The binder, an antibody Fv, covers a mostly helical surface of bacterial barstar, where charged side chains mix with nonpolar patches beside stretches of strand and loop. Barstar inhibits the ribonuclease barnase.

Target sequence: MDERREAIEIDLSAVTTPGELHTVLASALGFPDFYGRNWAAFWDAITGLVEMPRRLRLVGWAGFAAQLPDEARHLRGCLADALTQFPEWSAAVEAVEPSTAPDDGGW

Starting design: VH: QVQLQQWGAGLLKPSETLSLTCAVYGGSLSEDEWSWIRQPPGKGLEWIGEIYYNGSATYNPSLKSRVTMSVDTSKNQFSLKVSSVTAADTAVYFCARSEFLTQAMDVWGKGTTVTVSS VL: QSVLTQPPSASGTPGQRVSISCSGSSSNIGRNNVWWYQQLPGTAPKLLIFQNNRRPSGVPDRFSGSKSGTSASLAISGLRSEDEADYYCAAWDESLSSVVFGTGTKVTVL

Predicted starting complex, target first:
């Protein structure tokens, strides 16, 4: 029996709209083509349609949450509810900030 | 077992700046969000805002023009400033941890009574 | 004009069940989880319920929460004298982009 993926990273740093958010989530977590792109559909997907990783790393969280605060609360709410209700199948979630881009210096 | 200890000046005159600090023990600023809440005498709770360890903050829009929050990661502390205070800013001020994922304020400081004289 | 409205008081005798309503809107309770806080006299608030109906460790199971539509309710069964306190609901409000607290309910044990 194959083990669950240990970790998946989701890069939120370029997300500027709710539609882009759902596209990024669906792609990263492998949601089916019929994904409804709303929070009820996200709940159905993470609790019943895909195998969640053991750890989920949300990269660029601070900028994302500042730009889309309502979506940030919904995303965290669904992930928190899933972890509480189904702890053995749900991801442990952490926020991660991207490293500063290197100075290109022209060299 | 996160614990919060808060302090700051408790008596102010109108137009002064309120400054409060909250120290975090048994945890790291980087793991959660950190909130300030106030309660005028005999009244209900009012959320002031929350801050993430990188300095990004969300403020109650009714207070946003006068409020600044900050973090000092080297001291594991976060702070609140309220400028241009009036008697309406008289309240008990609480710091709290907002647990990252559930967003619940599950650990609270004991409160600091702030009085703005007339 | 409060965003989350609660009855100002509720009372019961020891052993009775007391319910506290929290009336909100589609911009807060209708879309977001509800928290409940207990505030004993002279103390800081304490988290009582999160995720609408979950209890943190150490909160007795006689406290229960529920949510329906744009309203939430806290129930205290088996009322005890130590339950005499103020109770506040809270939720994120999307029209304000802010946490909002209910108006508060003082529970008295007769």
């Amino acid at each position: 029996m194959d083990e669950r993926r240990e970790a998946i990273e989701i890069d939120l740093s370029a997300v500027t709209t709710p539609g882009e958010l759902h596209t990024v989530l669906a792609s990263a977590l492998g949601f089916p083509d019929f994904y409804g792109r709303n929070w009820a559909a996200f709940w159905d997907a993470i609790t019943g349609l895909v195998e969640m990783p053991r750890r989920l790393r949300l990269v660029g969280w601070a900028g994302f949450a500042a730009q889309l605060p309502d979506e940030a609360r919904h995303l965290r709410g669904c992930l928190a509810d899933a972890l509480t209700q189904f702890p053995e199948w749900s991801a442990a979630v952490e926020a991660v900030e991207p490293s500063t881009a290197p100075d290109d210096g022209g060299w | 077992q996160v614990q919060l200890q808060q302090w700051g000046a408790g008596l102010l005159k109108p137009s002064e700046t309120l400054s409060l600090t909250c120290a975090v023990y048994g945890g790291s600023l980087s793991e959660d969000e950190w909130s300030w809440i106030r309660q005028p005498p005999g009244k209900g709770l009012e959320w002031i805002g929350e801050i993430y360890y990188n300095g990004s903050a969300t403020y109650n829009p009714s207070l946003k023009s006068r409020v600044t929050m900050s973090v000092d990661t080297s001291k594991n502390q976060f702070s609140l400033k309220v400028s241009s205070v009036t008697a309406a800013d008289t309240a008990v001020y609480f710091c709290a941890r907002s647990e990252f994922l559930t967003q619940a304020m599950d650990v609270w400081g004991k409160g600091t009574t702030v009085t703005v004289s007339s | 004009q409060s965003v989350l409205t609660q009855p100002p008081s509720a009372s019961g005798t020891p052993g009775q069940r007391v319910s506290i309503s929290c009336s909100g809107s589609s911009s807060n309770i209708g879309r977001n989880n509800v928290w409940w806080y207990q505030q004993l006299p002279g103390t800081a608030p304490k988290l009582l319920i999160f995720q609408n109906n979950r209890r943190p460790s150490g909160v007795p199971d006689r406290f229960s929460g529920s949510k329906s539509g744009t309203s939430a309710s806290l129930a205290i069964s088996g009322l005890r004298s130590e339950d005499e306190a103020d109770y506040y609901c809270a939720a994120w409000d999307e029209s304000l982009s802010s946490v909002v607290f209910g108006t508060g309910t003082k529970v008295t044990v007769l």

All structures and outcomes here are computed predictions, untested by experiment. Numbering runs sequentially along each chain. Binder residues are marked heavy or light, and each mutant is compared with the baseline, the best design so far.

## Light R54Q

What happens when light R54Q removes a positive charge from CDR-L2?

Predicted affinity is much higher, and this mutant becomes the baseline. Glutamine rests against target T84 as arginine does, while heavy Q103 gains a hydrogen bond to the backbone of target R73. A neutral side chain may suit this spot better, but the contacts hardly explain so large a gain.

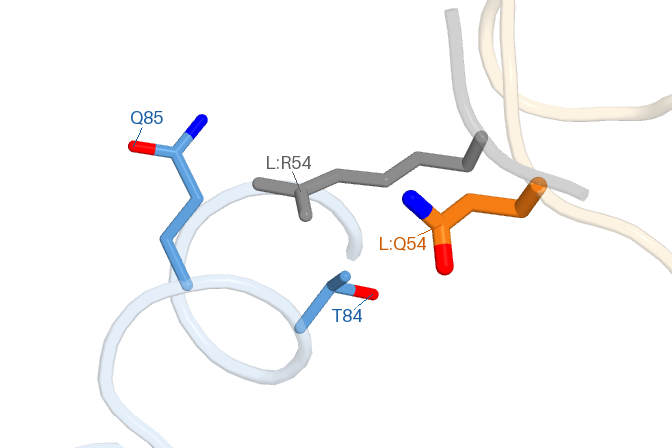
Light R54Q near target T84 and Q85, with the old side chain gray, the new one orange and target residues blue. Each close-up shows one of several predicted models, with close polar atoms joined by dashes; the discussion ignores those that don't recur across predictions.

## Heavy L101I

Does heavy L101I, which moves a side-chain branch in CDR-H3, matter?

The swap is expected to hurt. Leucine lies against target R76, L79, A80 and V93, whereas isoleucine misses L79. Branching nearer the backbone probably fits this largely nonpolar patch less well.

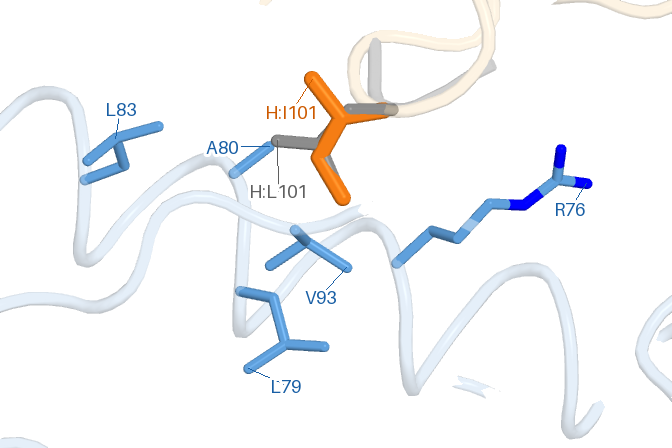
Heavy L101I with target R76, L79, A80 and V93.

## Light D93G

How does light D93G in CDR-L3 fare?

It is far inferior by the score. The aspartate has no consistent contact with barstar, yet the mutant cannot be placed reliably on the target. Contacts do not explain this, though glycine may loosen the loop.

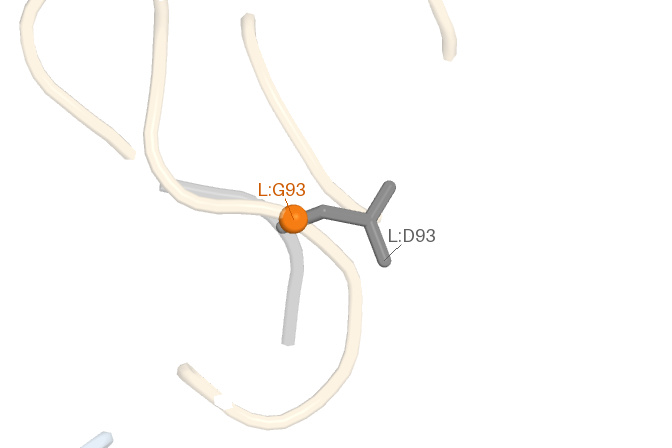
Light D93G laid onto the baseline's pose, with no target residue close enough to draw.

## Heavy S56M and L101Y

What follows from pairing heavy S56M with heavy L101Y?

The pair is predicted to destabilize the complex greatly. In the baseline, the serine only grazes target A62 and A66, while the leucine sits against the patch around target A80. The mutant's placement is uncertain. Crowding is plausible, but neither swap can be blamed alone.

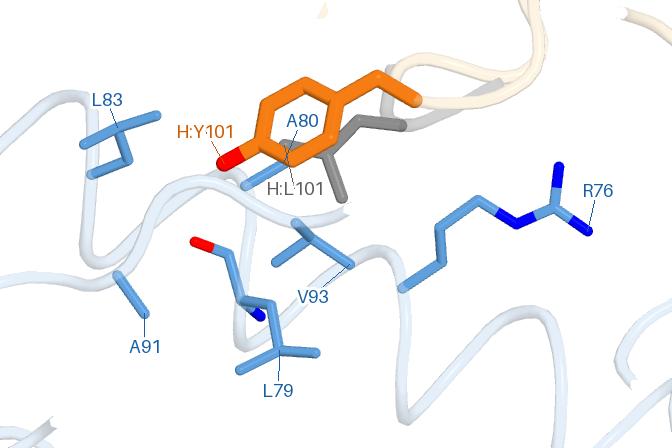
Heavy L101Y with target R76, L79, A80, L83 and V93.

## Light W92D

What does light W92D, trading a CDR-L3 ring for an acid, do?

Predicted affinity is lower. Tryptophan covers target P69 and R73 and hydrogen-bonds to target D70. Aspartate keeps only the R73 contact, and heavy E50 loses its salt bridge to that arginine. The broad ring likely supplies a fit that a small acid cannot.

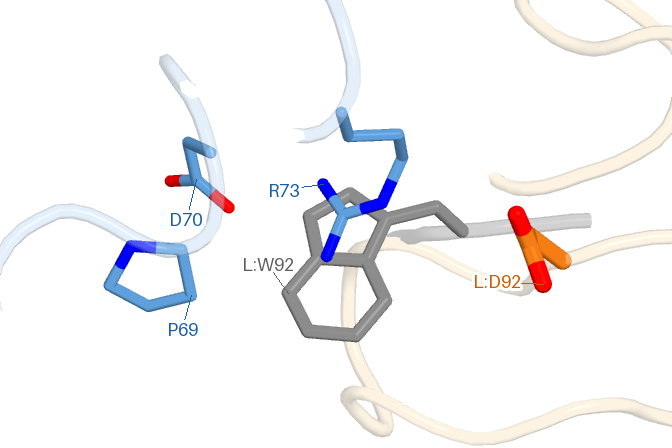
Light W92D with target P69, D70 and R73.

## Heavy Q103L

Does the nonpolar swap heavy Q103L in CDR-H3 help or hurt?

It is expected to hurt. Both side chains lie against target R73 and R76, but only glutamine hydrogen-bonds to them. These arginines appear to need a polar partner as well as close packing.

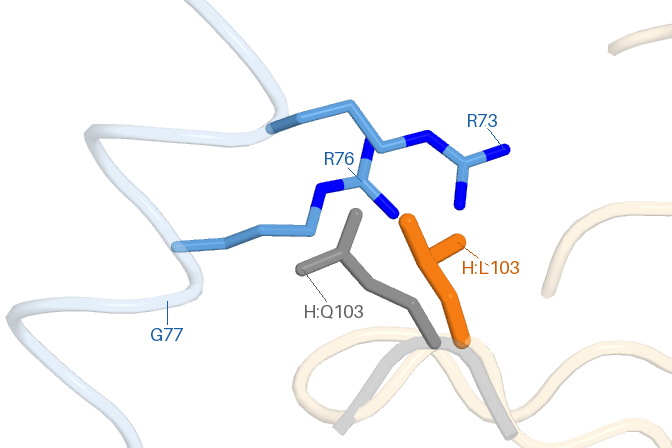
Heavy Q103L with target R73, R76 and G77.

## Heavy L101W

How does the complex respond to the bulkier heavy L101W?

Predicted affinity is much lower. Tryptophan keeps target R76 and V93 but exchanges the helix residues L79 and A80 for the target's strand residues L58, E94 and A95. The ring may be too large for leucine's place against the helix.

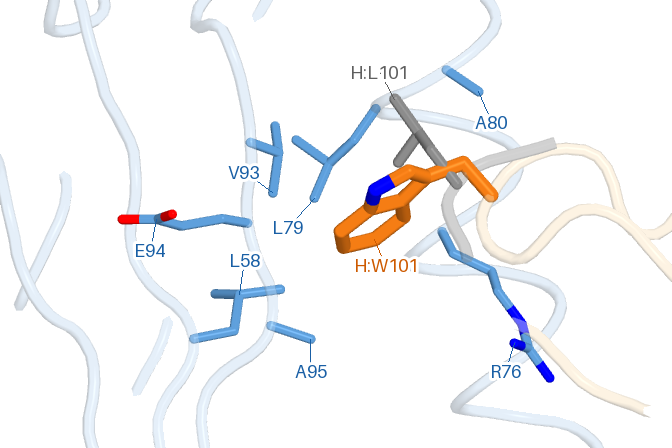
Heavy L101W with target L58, R76, L79, A80 and V93.

## Light E94T

What comes of removing a CDR-L3 negative charge with light E94T?

The mutant is far inferior by the score. Glutamate touches target D70, despite their like charges, and hydrogen-bonds to target H74. With threonine, no dependable binding arrangement emerges. Reaching the histidine may matter more than relieving repulsion.

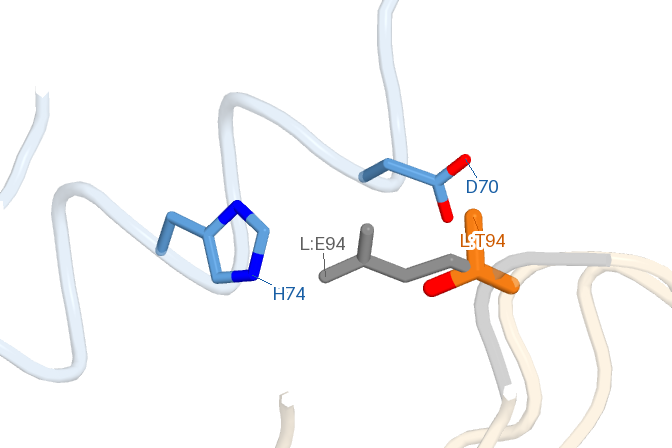
Light E94T with target D70 and H74.

## Heavy L101F

Where does heavy L101F, with a single aromatic ring, rank?

It is predicted to destabilize the complex severely. Phenylalanine retains target L79, A80 and V93 and adds L83, but loses R76. Light Q51 also stops packing against target A80. Taken with the other swaps here, this suggests that leucine's shape matters beyond its hydrophobicity.

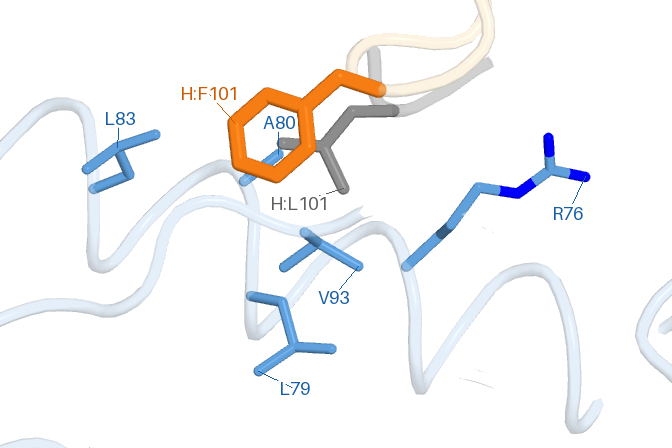
Heavy L101F with target R76, L79, A80, L83 and V93.

## Heavy Y52F

What is the effect of deleting a CDR-H2 hydroxyl with heavy Y52F?

Predicted affinity is about the same, so the baseline keeps tyrosine. The ring still meets target A62, while trading target W61 for A95 and E97. The hydroxyl seems dispensable, as does the bond from heavy Q103 to the backbone of target R73, which also disappears.

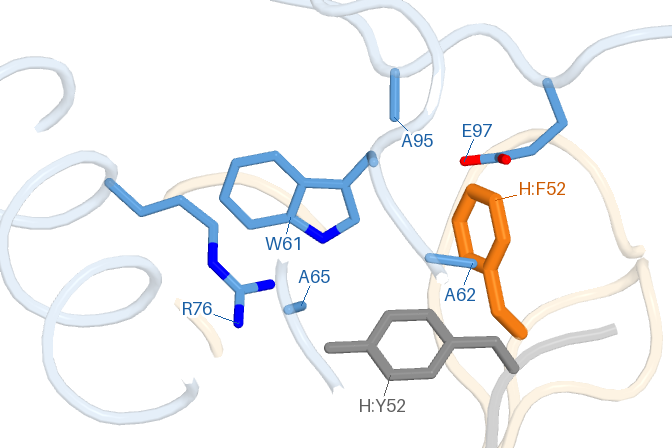
Heavy Y52F with target W61, A62, A95 and E97.

## Heavy F100M

How does heavy F100M, putting a flexible side chain into CDR-H3, compare?

It is inferior by the score. Methionine preserves the contacts with target W61 and A95 and the backbone hydrogen bond to target R76, but no longer packs against that arginine. New hydrogen bonds from heavy E33 and Y53 apparently cannot make up for the flat ring.

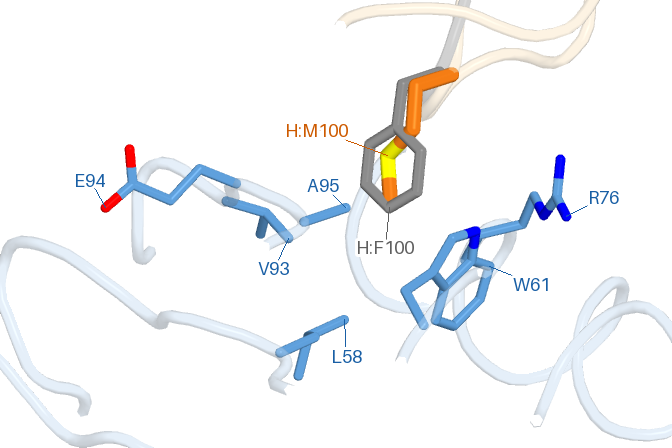
Heavy F100M with target W61, R76 and A95.

## Light W92K

What happens when light W92K introduces a positive charge?

The swap is predicted to destabilize the complex. Tryptophan's contacts with target P69, D70 and R73 give way to a salt bridge with target E94, and the binder sits differently. Neither charge tried here replaces the ring, which may help orient the antibody.

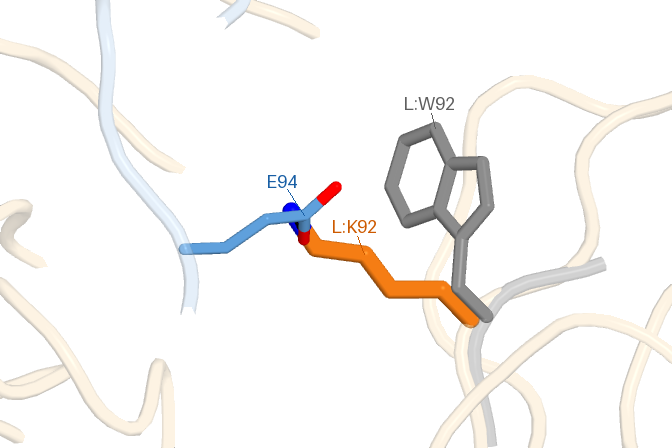
Light W92K with target E94, the old binder laid onto the new pose.

## Heavy Y52E

Which way does the acidic swap heavy Y52E move the prediction?

Predicted affinity is far lower. Glutamate keeps target A62 but loses W61, without the new contacts that phenylalanine makes. Together, the two mutants suggest that the aromatic ring is what counts here.

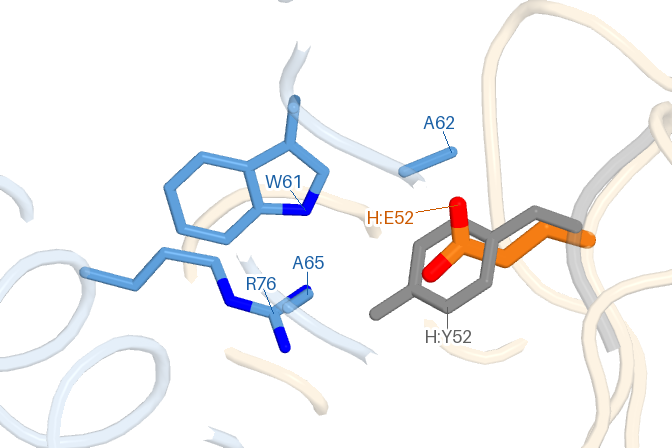
Heavy Y52E with target W61, A62, A65 and R76.

## Light S97W

What results from enlarging a CDR-L3 side chain with light S97W?

It is expected to hurt badly. Serine only brushes target P69 and D70, and the mutant has no trustworthy placement. There may be too little room for tryptophan beside the helix.

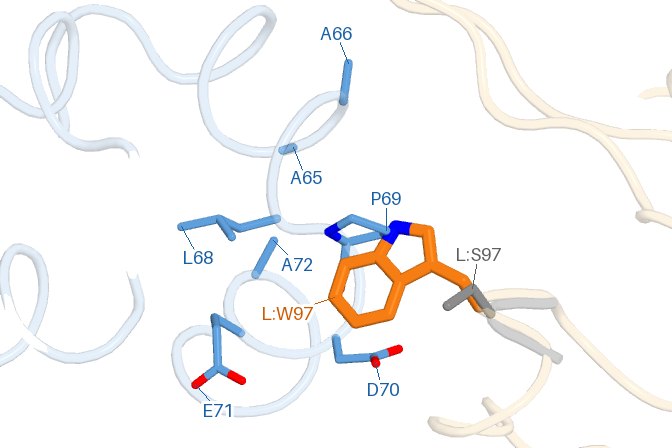
Light S97W laid onto the baseline's pose, near target A66, P69 and D70.

## Light S97F

How does a different ring, in light S97F, perform?

It is inferior to the baseline by the score, though less so than tryptophan. Phenylalanine presses against target D70, which serine only skims. A nonpolar ring is probably a poorer neighbor for this acid than a small hydroxyl.

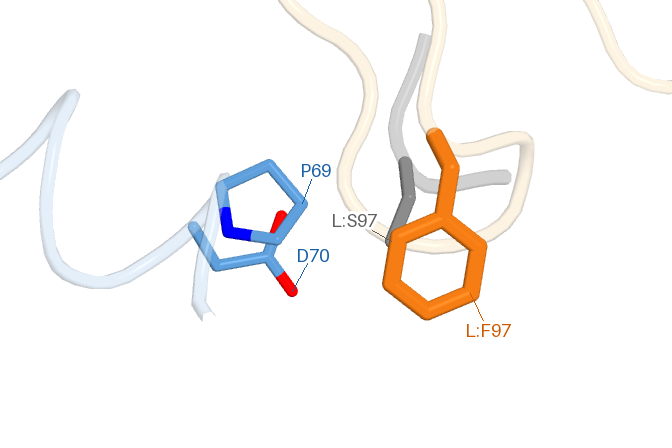
Light S97F with target P69 and D70.

## Light N32F

What does an aromatic swap in CDR-L1, light N32F, do?

It is predicted to stabilize the complex and joins the baseline. Asparagine scarcely reaches target R73 and H74, whereas phenylalanine lies against both. The flat groups of arginine and histidine make good partners for a ring, which may explain the gain. Heavy S56 also settles against target A62.

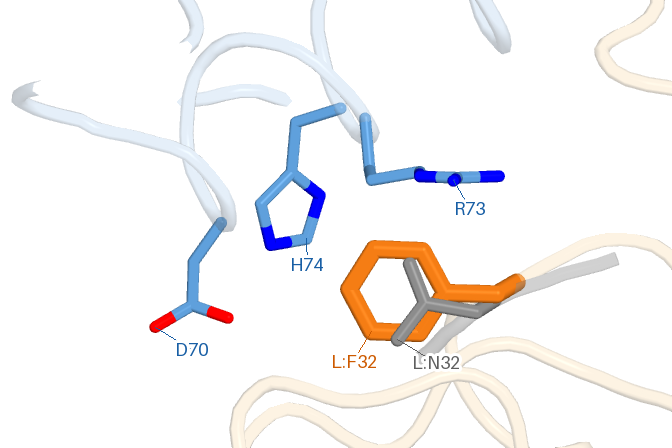
Light N32F with target D70, R73 and H74.

## Light E94Y

How does light E94Y fare on this new baseline?

Predicted affinity is lower. Tyrosine still touches target D70 but lacks glutamate's hydrogen bond to target H74, and light S97 loses a hydrogen bond to target D70. As with threonine, the result suggests that the link to histidine is worth keeping.

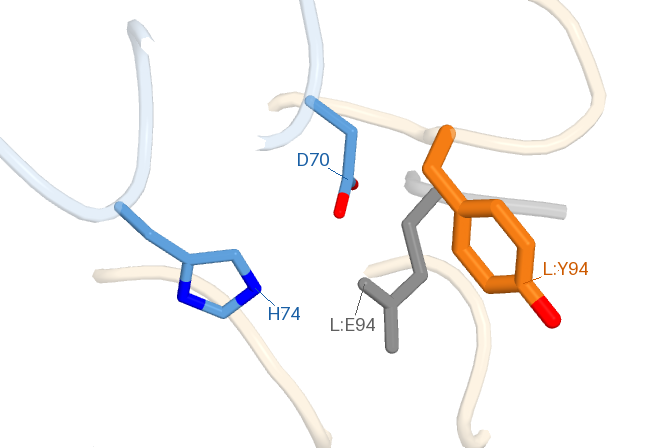
Light E94Y with target D70 and H74.

## Heavy T58V and light N33H

What follows from combining heavy T58V in CDR-H2 with light N33H in CDR-L1?

The mutant is superior by the score, and both swaps are kept. Valine rests on target A66 and P69, which threonine only grazes. Histidine preserves asparagine's hydrogen bond to target D81 and adds packing against G77 and D81. Closer fit plausibly outweighs the contacts lost between heavy L101 and target L79 and between light Q54 and target T84, but neither swap can be credited alone.

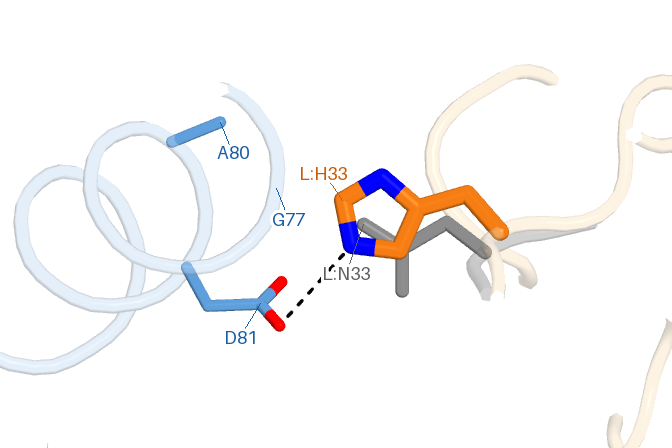
Light N33H with target G77, A80 and D81.

## What the predictions favor

The best design carries light R54Q, N32F and N33H with heavy T58V. Its predicted affinity is far higher than the starting design's, and its interface is modelled with confidence.

Final design: VH: QVQLQQWGAGLLKPSETLSLTCAVYGGSLSEDEWSWIRQPPGKGLEWIGEIYYNGSAVYNPSLKSRVTMSVDTSKNQFSLKVSSVTAADTAVYFCARSEFLTQAMDVWGKGTTVTVSS VL: QSVLTQPPSASGTPGQRVSISCSGSSSNIGRFHVWWYQQLPGTAPKLLIFQNNQRPSGVPDRFSGSKSGTSASLAISGLRSEDEADYYCAAWDESLSSVVFGTGTKVTVL

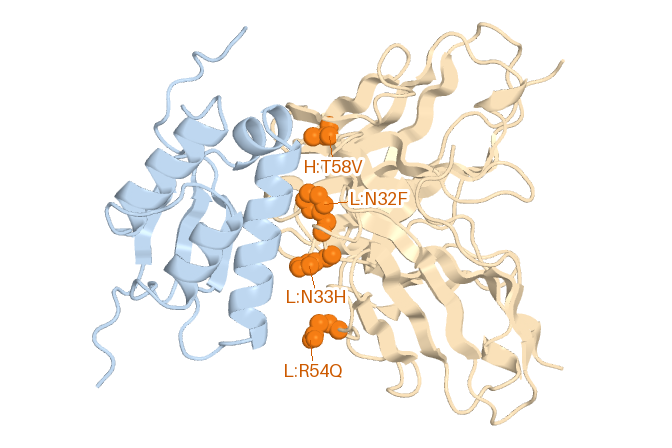
The whole final complex, with barstar pale blue, the binder pale orange and side chains that differ from the start as orange spheres.

The predictions favor a binder that surrounds target R73 and R76, with salt bridges from heavy E50 and E33 and hydrogen bonds from heavy Q103. Around this center, they favor aromatic rings at heavy 52 and 100 and light 32 and 92, and leucine at heavy 101. Polar partners complete the interface: light Q51 for target D81 and T84, and light E94 for target H74. Glutamine is preferred to arginine at light 54, and heavy V58 and light H33 are favored as a pair.

The swaps to avoid put rings or isoleucine at heavy 101, bulk at light 97, glycine at light 93, or charges in place of the rings at heavy 52 and light 92. Added nonpolar surface is predicted to help only where it seems to fit and leaves the side-chain hydrogen bonds intact.